# Designing an antibody Fv against a response regulator

An arginine on one of the target's helices stands out at this site, because the starting antibody meets it in three ways: with a salt bridge, with nonpolar packing and with a hydrogen bond to its backbone. The target is a response regulator from Alphaproteobacteria, possibly just one domain of it. All structures and binding effects here are computed, and none has been measured.

Target sequence: MTSALDRSLRILVAEDDAMIAFDVIDALAEFGCTASGPAATVKAALNKAEDPADQIDGALLDLDLRGERSYPVATALIRRNIPFAFTSGYGADAIEAAFRAYPCLLKPINRSDLLTVLRGFQTPADGADALNGLLCRKPDHTRGPEG

Starting Fv: VH: DVQLQESGPSLVKPSQTLSLTCSVTGDRIILFQWSWIRKFPGNRLEYMGYVMLLDETAYNPSLKSRISITRDTSKNQYYLDLNSVTTEDTATYYCANPLRNYWGQGTLVTVSA VL: DIVLTQSPATLSVTPGNSVSLSCRASQSVKGYLHWYQQKSHESPRLLIKYVSRRDSGIPSRFRGRGRGTRFRLSINSVETEDFGMYFCQQTYSSHQTFGGGTKLEIK

Predicted complex (target, then binder):
Amino acid sequence: MTSALDRSLRILVAEDDAMIAFDVIDALAEFGCTASGPAATVKAALNKAEDPADQIDGALLDLDLRGERSYPVATALIRRNIPFAFTSGYGADAIEAAFRAYPCLLKPINRSDLLTVLRGFQTPADGADALNGLLCRKPDHTRGPEG
Amino acid sequence: DVQLQESGPSLVKPSQTLSLTCSVTGDRIILFQWSWIRKFPGNRLEYMGYVMLLDETAYNPSLKSRISITRDTSKNQYYLDLNSVTTEDTATYYCANPLRNYWGQGTLVTVSA
Amino acid sequence: DIVLTQSPATLSVTPGNSVSLSCRASQSVKGYLHWYQQKSHESPRLLIKYVSRRDSGIPSRFRGRGRGTRFRLSINSVETEDFGMYFCQQTYSSHQTFGGGTKLEIK
Repeated sequence: MTSALDRSLRILVAEDDAMIAFDVIDALAEFGCTASGPAATVKAALNKAEDPADQIDGALLDLDLRGERSYPVATALIRRNIPFAFTSGYGADAIEAAFRAYPCLLKPINRSDLLTVLRGFQTPADGADALNGLLCRKPDHTRGPEG
Repeated sequence: DVQLQESGPSLVKPSQTLSLTCSVTGDRIILFQWSWIRKFPGNRLEYMGYVMLLDETAYNPSLKSRISITRDTSKNQYYLDLNSVTTEDTATYYCANPLRNYWGQGTLVTVSA
Repeated sequence: DIVLTQSPATLSVTPGNSVSLSCRASQSVKGYLHWYQQKSHESPRLLIKYVSRRDSGIPSRFRGRGRGTRFRLSINSVETEDFGMYFCQQTYSSHQTFGGGTKLEIK
């Protein structure tokens, strides 16, 4: 194997913290990927997600972009059949029931978990079980209901 | 390896409802948009509609008074109901996610008295 | 409705030669145009998405191009496995539509 992925992927990075965004972009580059964005707002991320000229293979969506939930971006990606994962701050968020099936990476994002997500973007069947293990959820009794 | 399989009747009488099931294995249907597409005699394809997240649907306007597409994520299945069929609804019906290249094998449904 | 008109309806070619298939949209589809192949007794197969992006595993002899309302699918050095029906599709509107198809057959 000459690389961690079968091909280069173009990944939308929706993240409102510039330093976190650049760290993610650097990590993507280590895996031979390129980034769309970074997009710091839901509006900016939607513009990227809905632009057919931006040939996005997958997305990493901060759950909260400047106080606004990124769910509209996720919906736009689903309409384009583009896979994605949420990212979230450590121990921070409850995901709405409709979106709990999607993978989620806790920040700070480690390289191994990121690679697992990227492999799932290439080949959903290969990554399905590993992606199910990537959750942003708090321990059992610390937040409201998951669904 | 993702597999889609259509099931349902191969013969339906005019004025009845055509009901088909798409069973999906190898991926979770909650994650994506899922479509019904039919091929008429003469090799013409018609996009019928989709269902996706939050049970959002969009239907071909020529069918919209007669069509319903629904899903059951716990069974990993989605469904087509086409009411008031005529012989002009005779076609091979595919369940699909075309942009991810997921297609069922197709099922021929004949509408005939 | 966005109408996609494909031409020619039938295209005969000797293997090894190159062909180009046309898809014209009645209005702009803003790059939401995709190409499929359907061989006899098979389900459709995605070739090109978003005008020019080959799907995984599609040979490089398949190339898409276009802008505005005019789109083309090129097949360089046609191989015997390439014969069959080719369809364009637009997904710009929620009322998605297919073109009428081009049959590629051996000359």

Numbering is sequential along each chain. Antibody residues are marked VH or VL, and unmarked residues belong to the target.

That arginine is Arg79, contacted by VH Glu56, VH Met52 and VH Gln33. Beside it, VH residues 30, 31, 53 and 54 cover a nonpolar patch formed by Ile78, Ala98, Phe99, Ala101 and Tyr102. CDR-H3 hydrogen-bonds to Asn81, while VL reaches Arg80 and the stretch from Glu50 to Asp57.

Each trial modifies the incumbent, the best design so far, and is compared with it.

## Trial 1: VH Y102D and VL Y32H

What happens when two tyrosines become aspartate and histidine?

Result: The pair is strongly disfavored by the calculation, and no reliable complex emerges. In the incumbent, VL Tyr32 of CDR-L1 rests against Pro52 and Arg80 and hydrogen-bonds to the Glu50 backbone. VH Tyr102 of CDR-H3 only grazes Pro124. Histidine's smaller, more polar ring may pack less well, and aspartate trades an aromatic surface for a charge. Either could be responsible.

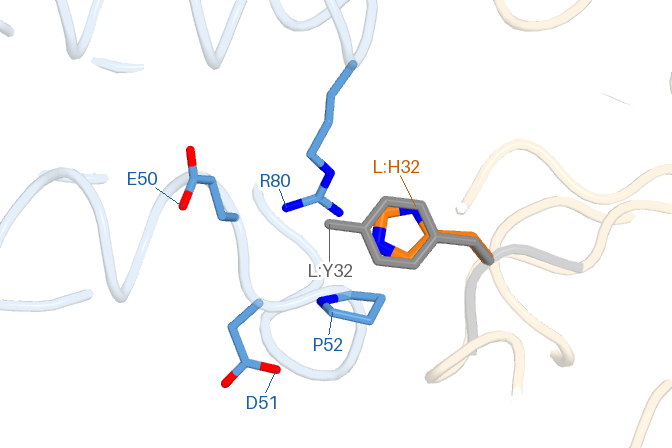
VL Y32H overlaid on the earlier pose near Glu50, Asp51, Pro52 and Arg80, with the old side chain gray, the new one orange and target residues blue. Each close-up shows one of several predicted models, with close polar atoms joined by dashes; only those that persist from model to model count as bonds in the text.

## Trial 2: VH I30F and VH L53K

How do phenylalanine in CDR-H1 and lysine in CDR-H2 fare?

Result: Binding is predicted to weaken sharply, leaving the Fv's placement uncertain. VH Ile30 lies against Ala101 and hydrogen-bonds through its backbone to Tyr102, while VH Leu53 contacts Ile78, Phe99 and Tyr102. Lysine would bring a charge into this oily patch, and phenylalanine might crowd its edge. The trial cannot separate these effects.

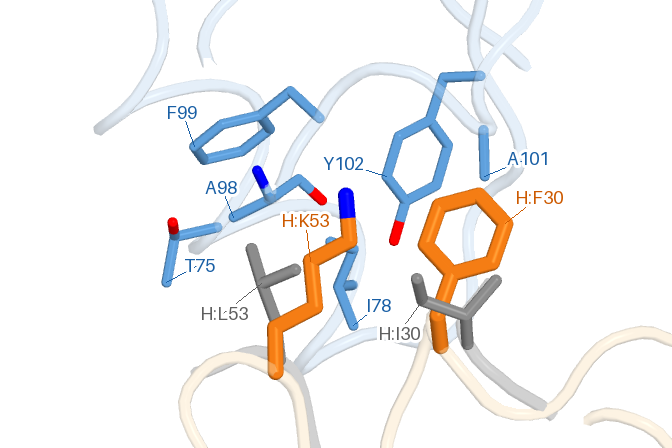
VH L53K and VH I30F overlaid on the earlier pose beside Ile78, Phe99, Ala101 and Tyr102.

## Trial 3: VL T91S

What does removing a methyl group in CDR-L3 do?

Result: Predicted binding is essentially unchanged. Neither threonine nor serine keeps a consistent contact with the target, which probably explains the indifference.

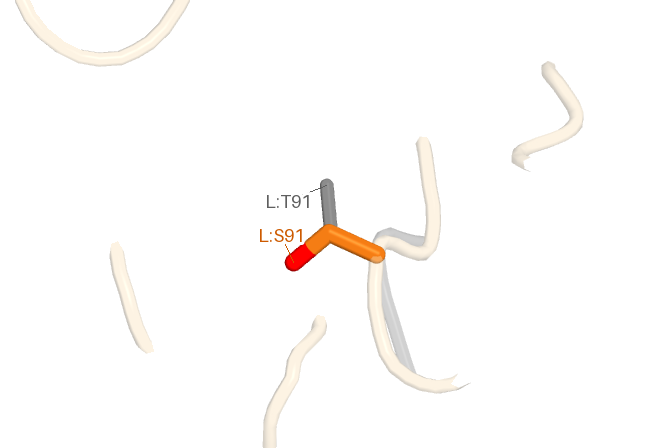
VL T91S, with no target residue near enough to be drawn.

## Trial 4: VH G26S and VH Y50I

How does the design respond to serine for glycine and isoleucine for tyrosine?

Result: The modelled interface deteriorates badly, and no dependable pose is found. VH Gly26 in CDR-H1 only brushes Ala125, and VH Tyr50 in CDR-H2 only brushes Arg79, so contacts do not explain the loss. Glycine may permit a backbone shape that serine resists, or the tyrosine may support nearby loops.

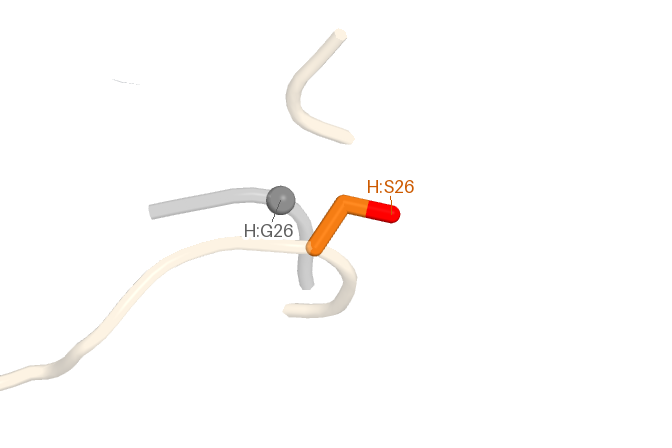
VH G26S, with no target residue within drawing range.

## Trial 5: VH Q33D and VL S52T

What follows from aspartate at VH 33 and threonine at VL 52?

Result: The calculation heavily disfavors the pair and cannot settle on a complex. VH Gln33 donates a hydrogen bond to the Arg79 backbone, whereas VL Ser52 of CDR-L2 hardly meets Gln55. Aspartate is shorter than glutamine and lacks its donor group, so it would suit a backbone carbonyl poorly, even an arginine's. That is a plausible cause, though S52T is not excluded.

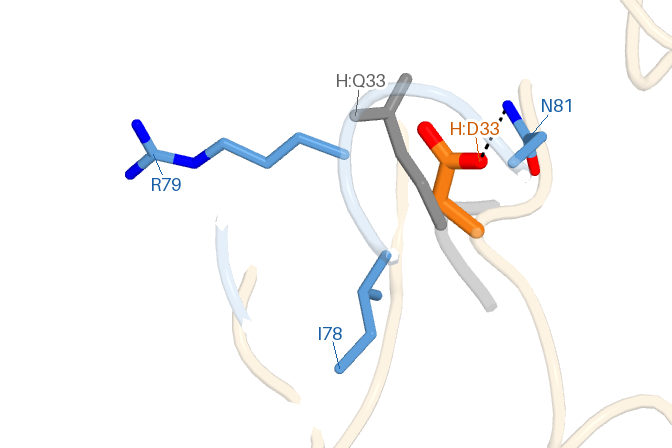
VH Q33D beside Ile78, Arg79 and Asn81.

## Trial 6: VL G31F and VL R53D

What is the effect of adding a ring in CDR-L1 and reversing a charge in CDR-L2?

Result: A large loss of binding is predicted, with no trustworthy pose. VL Arg53 forms a salt bridge with Asp57, and it both leans on Gln55 and hydrogen-bonds to its backbone. Aspartate would remove a like-charge encounter with Arg7 but create one with Asp57. VL Gly31 makes only glancing contact with Pro52, and a ring there may not fit. The loss cannot be assigned from this pair.

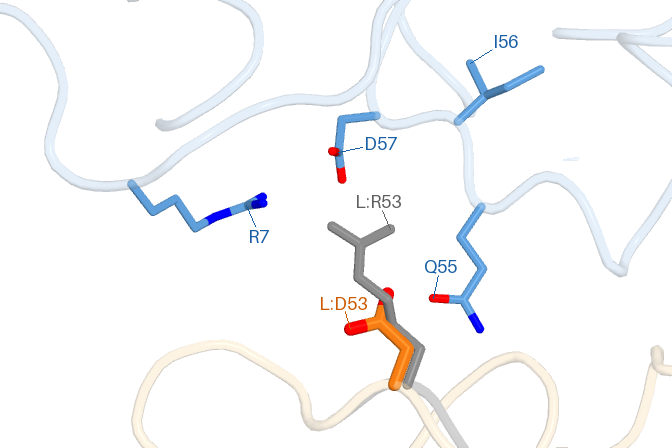
VL R53D overlaid on the earlier pose near Arg7, Gln55, Ile56 and Asp57.

## Trial 7: VL Y50V

How does valine compare with tyrosine in CDR-L2?

Result: The substitution is predicted to weaken binding. VL Tyr50 packs against Pro52 and Arg80 and hydrogen-bonds to Arg80, whereas valine contacts Gln55 instead. The hydrogen bond from VH Arg100 to the Asn81 backbone also disappears. A broad ring with a hydroxyl appears to serve the proline and arginine in a way that a short aliphatic group cannot.

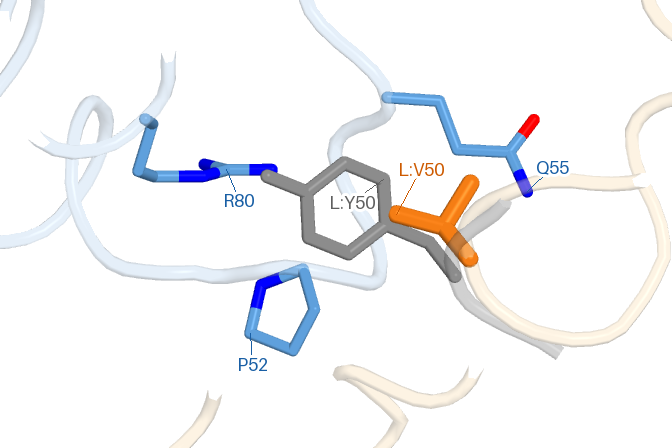
VL Y50V with Pro52, Gln55 and Arg80.

## Trial 8: VH R28S

What comes of shortening a CDR-H1 arginine to serine?

Result: The calculation shows no clear preference. VH Arg28 only skims Ala101 and Asn132, and serine has no lasting contact. The bond from VH Arg100 to the Asn81 backbone is lost here too, which suggests that its loss alone does not explain trial 7.

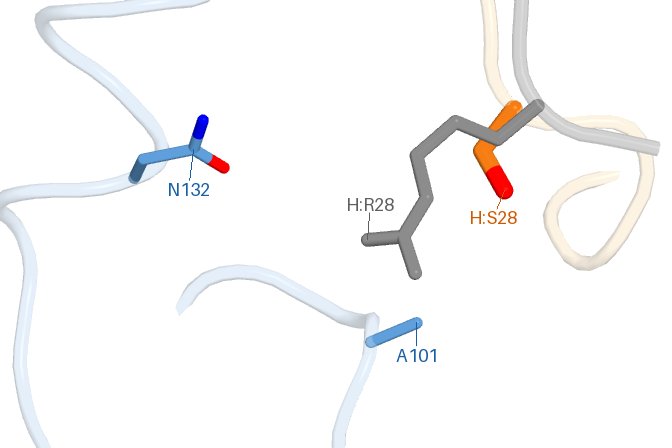
VH R28S near Ala101 and Asn132.

## Trial 9: VL G31F

What does this phenylalanine do on its own?

Result: The modelled interface deteriorates severely, and the pose becomes unreliable. VL Gly31 scarcely contacts Pro52, so the likely problem is added bulk or a strained loop backbone. This substitution is enough to account for trial 6, leaving the effect of VL R53D unknown.

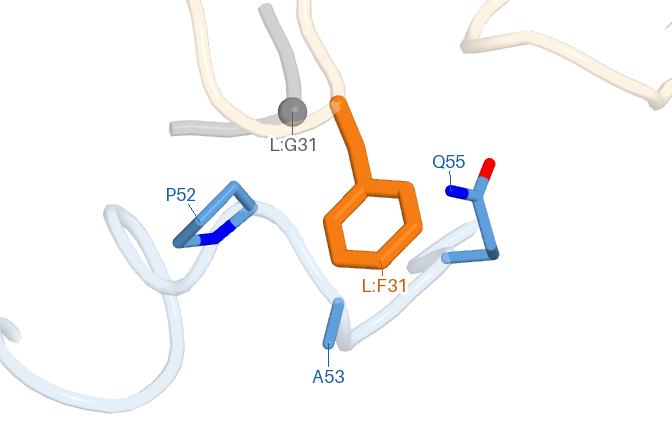
VL G31F beside Pro52, Ala53 and Gln55.

## Trial 10: VH M52I

What happens when isoleucine replaces methionine in CDR-H2?

Result: Predicted binding falls steeply, and no convincing complex forms. VH Met52 lies against Ile78 and Arg79. Both methionine and isoleucine are hydrophobic, so shape is the probable difference: a flexible, unbranched chain can follow a surface that a shorter, beta-branched one may not.

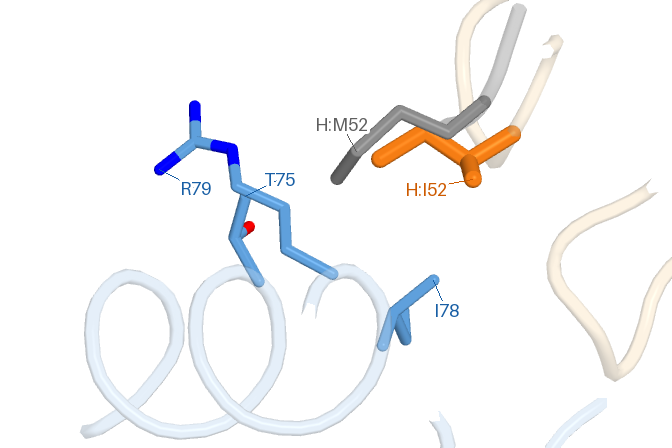
VH M52I next to Thr75, Ile78 and Arg79.

## Trial 11: VH Y50V

How does valine fare at VH 50?

Result: It is strongly disfavored by the calculation, with no secure placement on the target. The slight contact between VH Tyr50 and Arg79 does not explain this. The ring may brace neighboring binding residues, a role that would also fit the outcome with isoleucine in trial 4, although G26S accompanies it there.

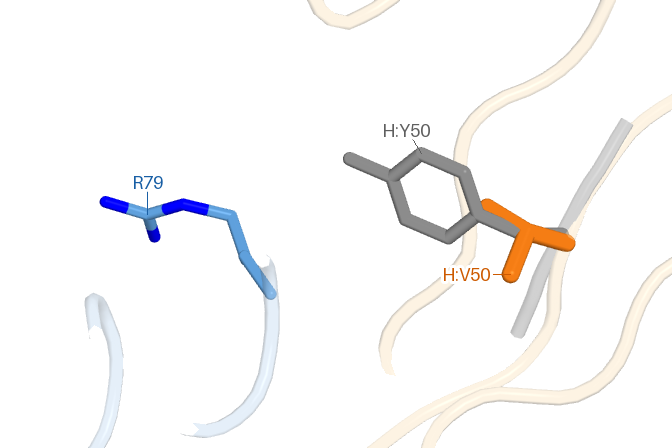
VH Y50V near Arg79.

## Trial 12: VH L53I and VL S52K

What do isoleucine in CDR-H2 and lysine in CDR-L2 do together?

Result: The modelled interface improves, and this design becomes the incumbent. VH Ile53 contacts Ile78, Phe99 and Tyr102 just as leucine does, and VL Lys52, like serine, only grazes Gln55. The contacts therefore do not reveal the source of the gain. Isoleucine may fit the patch more snugly, or lysine may complement nearby acidic residues, but neither can be credited alone.

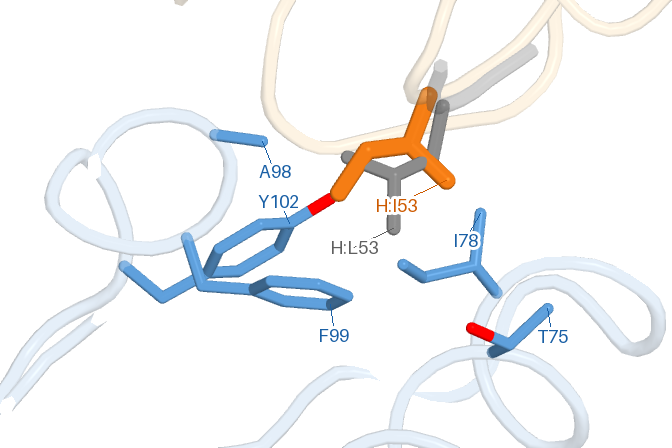
VH L53I among Thr75, Ile78, Ala98, Phe99 and Tyr102.

## Trial 13: VH L31R

What is the effect of arginine in place of leucine in CDR-H1?

Result: The substitution is predicted to strengthen binding greatly and is carried into the new incumbent. In the preceding design, VH Leu31 rests on Ala101 and Tyr102, with a backbone hydrogen bond to the latter. Arginine gives up these contacts and hydrogen-bonds to the backbone of Gly120. Its length and donor groups probably provide a new anchor on that helix, while VH Ile30 covers Ala101 and Tyr102.

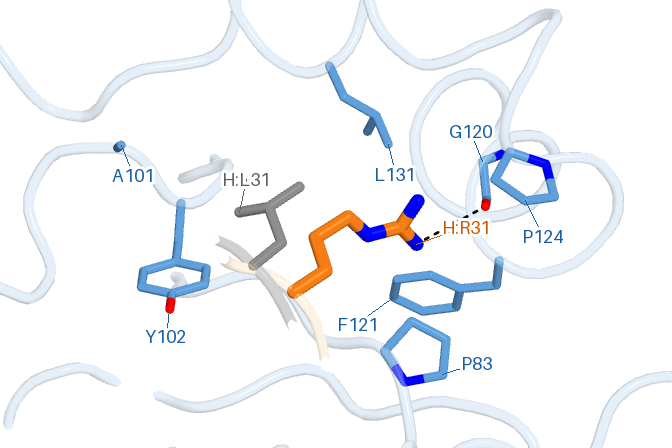
VH L31R with surrounding residues including Ala101, Tyr102, Gly120 and Phe121.

## Trial 14: VL K30R and VL Y32F

How do two conservative substitutions in CDR-L1 affect the design?

Result: Predicted binding stays about level, so the incumbent is retained. Lysine and arginine at VL 30 both just brush Pro52. VL Phe32 keeps the packing on Pro52 but loses tyrosine's hydrogen bond to the Glu50 backbone. The hydroxyl seems dispensable, unless K30R offsets its loss.

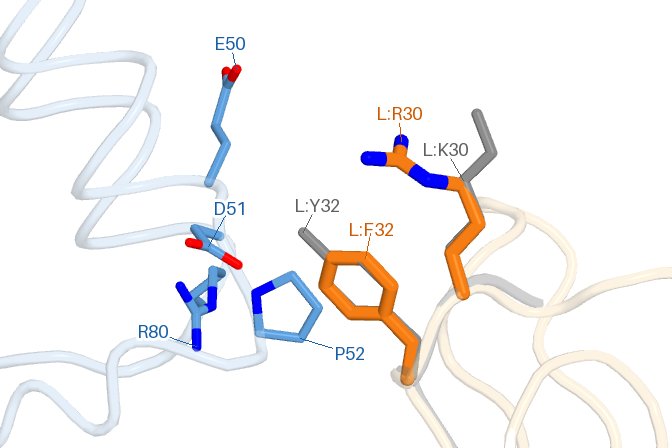
VL Y32F and VL K30R near Glu50, Asp51, Pro52 and Arg80.

## The resulting design

The best design comes from trial 13 and carries VH L31R, VH L53I and VL S52K. It is predicted to bind far more strongly than the starting Fv, with a confidently modelled interface.

Final Fv: VH: DVQLQESGPSLVKPSQTLSLTCSVTGDRIIRFQWSWIRKFPGNRLEYMGYVMILDETAYNPSLKSRISITRDTSKNQYYLDLNSVTTEDTATYYCANPLRNYWGQGTLVTVSA VL: DIVLTQSPATLSVTPGNSVSLSCRASQSVKGYLHWYQQKSHESPRLLIKYVKRRDSGIPSRFRGRGRGTRFRLSINSVETEDFGMYFCQQTYSSHQTFGGGTKLEIK

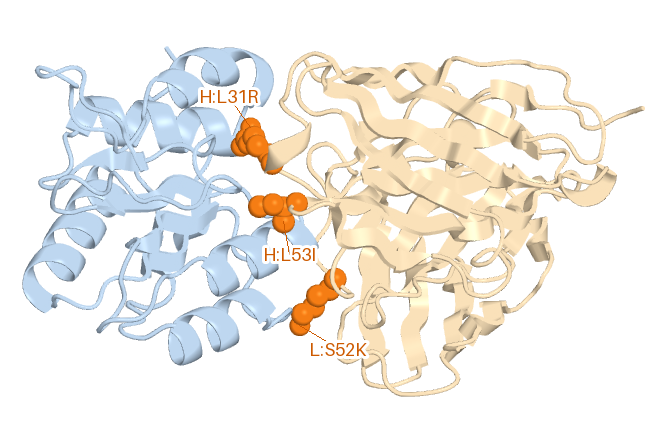
The final complex, with the target pale blue, the Fv pale orange and side chains that differ from the start as orange spheres.

## What this target wants from a binder

The predictions favor a long hydrogen-bond donor, arginine, at VH 31 to reach the Gly120 backbone. They also favor flexible methionine at VH 52 against Ile78 and Arg79, and tyrosine at VL 50 against Pro52 and Arg80. Aliphatic side chains at VH 30, 53 and 54 cover the nonpolar patch, with VH Ile53 and VL Lys52 favored as a pair. An aromatic ring at VL 32 meets Pro52.

The best model retains VH Gln33 and VH Glu56 at Arg79, VH Asn97 and VH Arg100 at Asn81, and VL Arg53 opposite Asp57, although no trial isolates their contributions.

The calculations argue against isoleucine at VH 52, valine at position 50 of either chain, and phenylalanine for VL Gly31. VH Lys53, VH Asp33 and VL Asp53 look chemically ill-suited but are disfavored only in combinations. Serine is tolerated at VH 28 and VL 91, yet sparse contact is no guarantee of freedom, as VH Tyr50 and VL Gly31 show.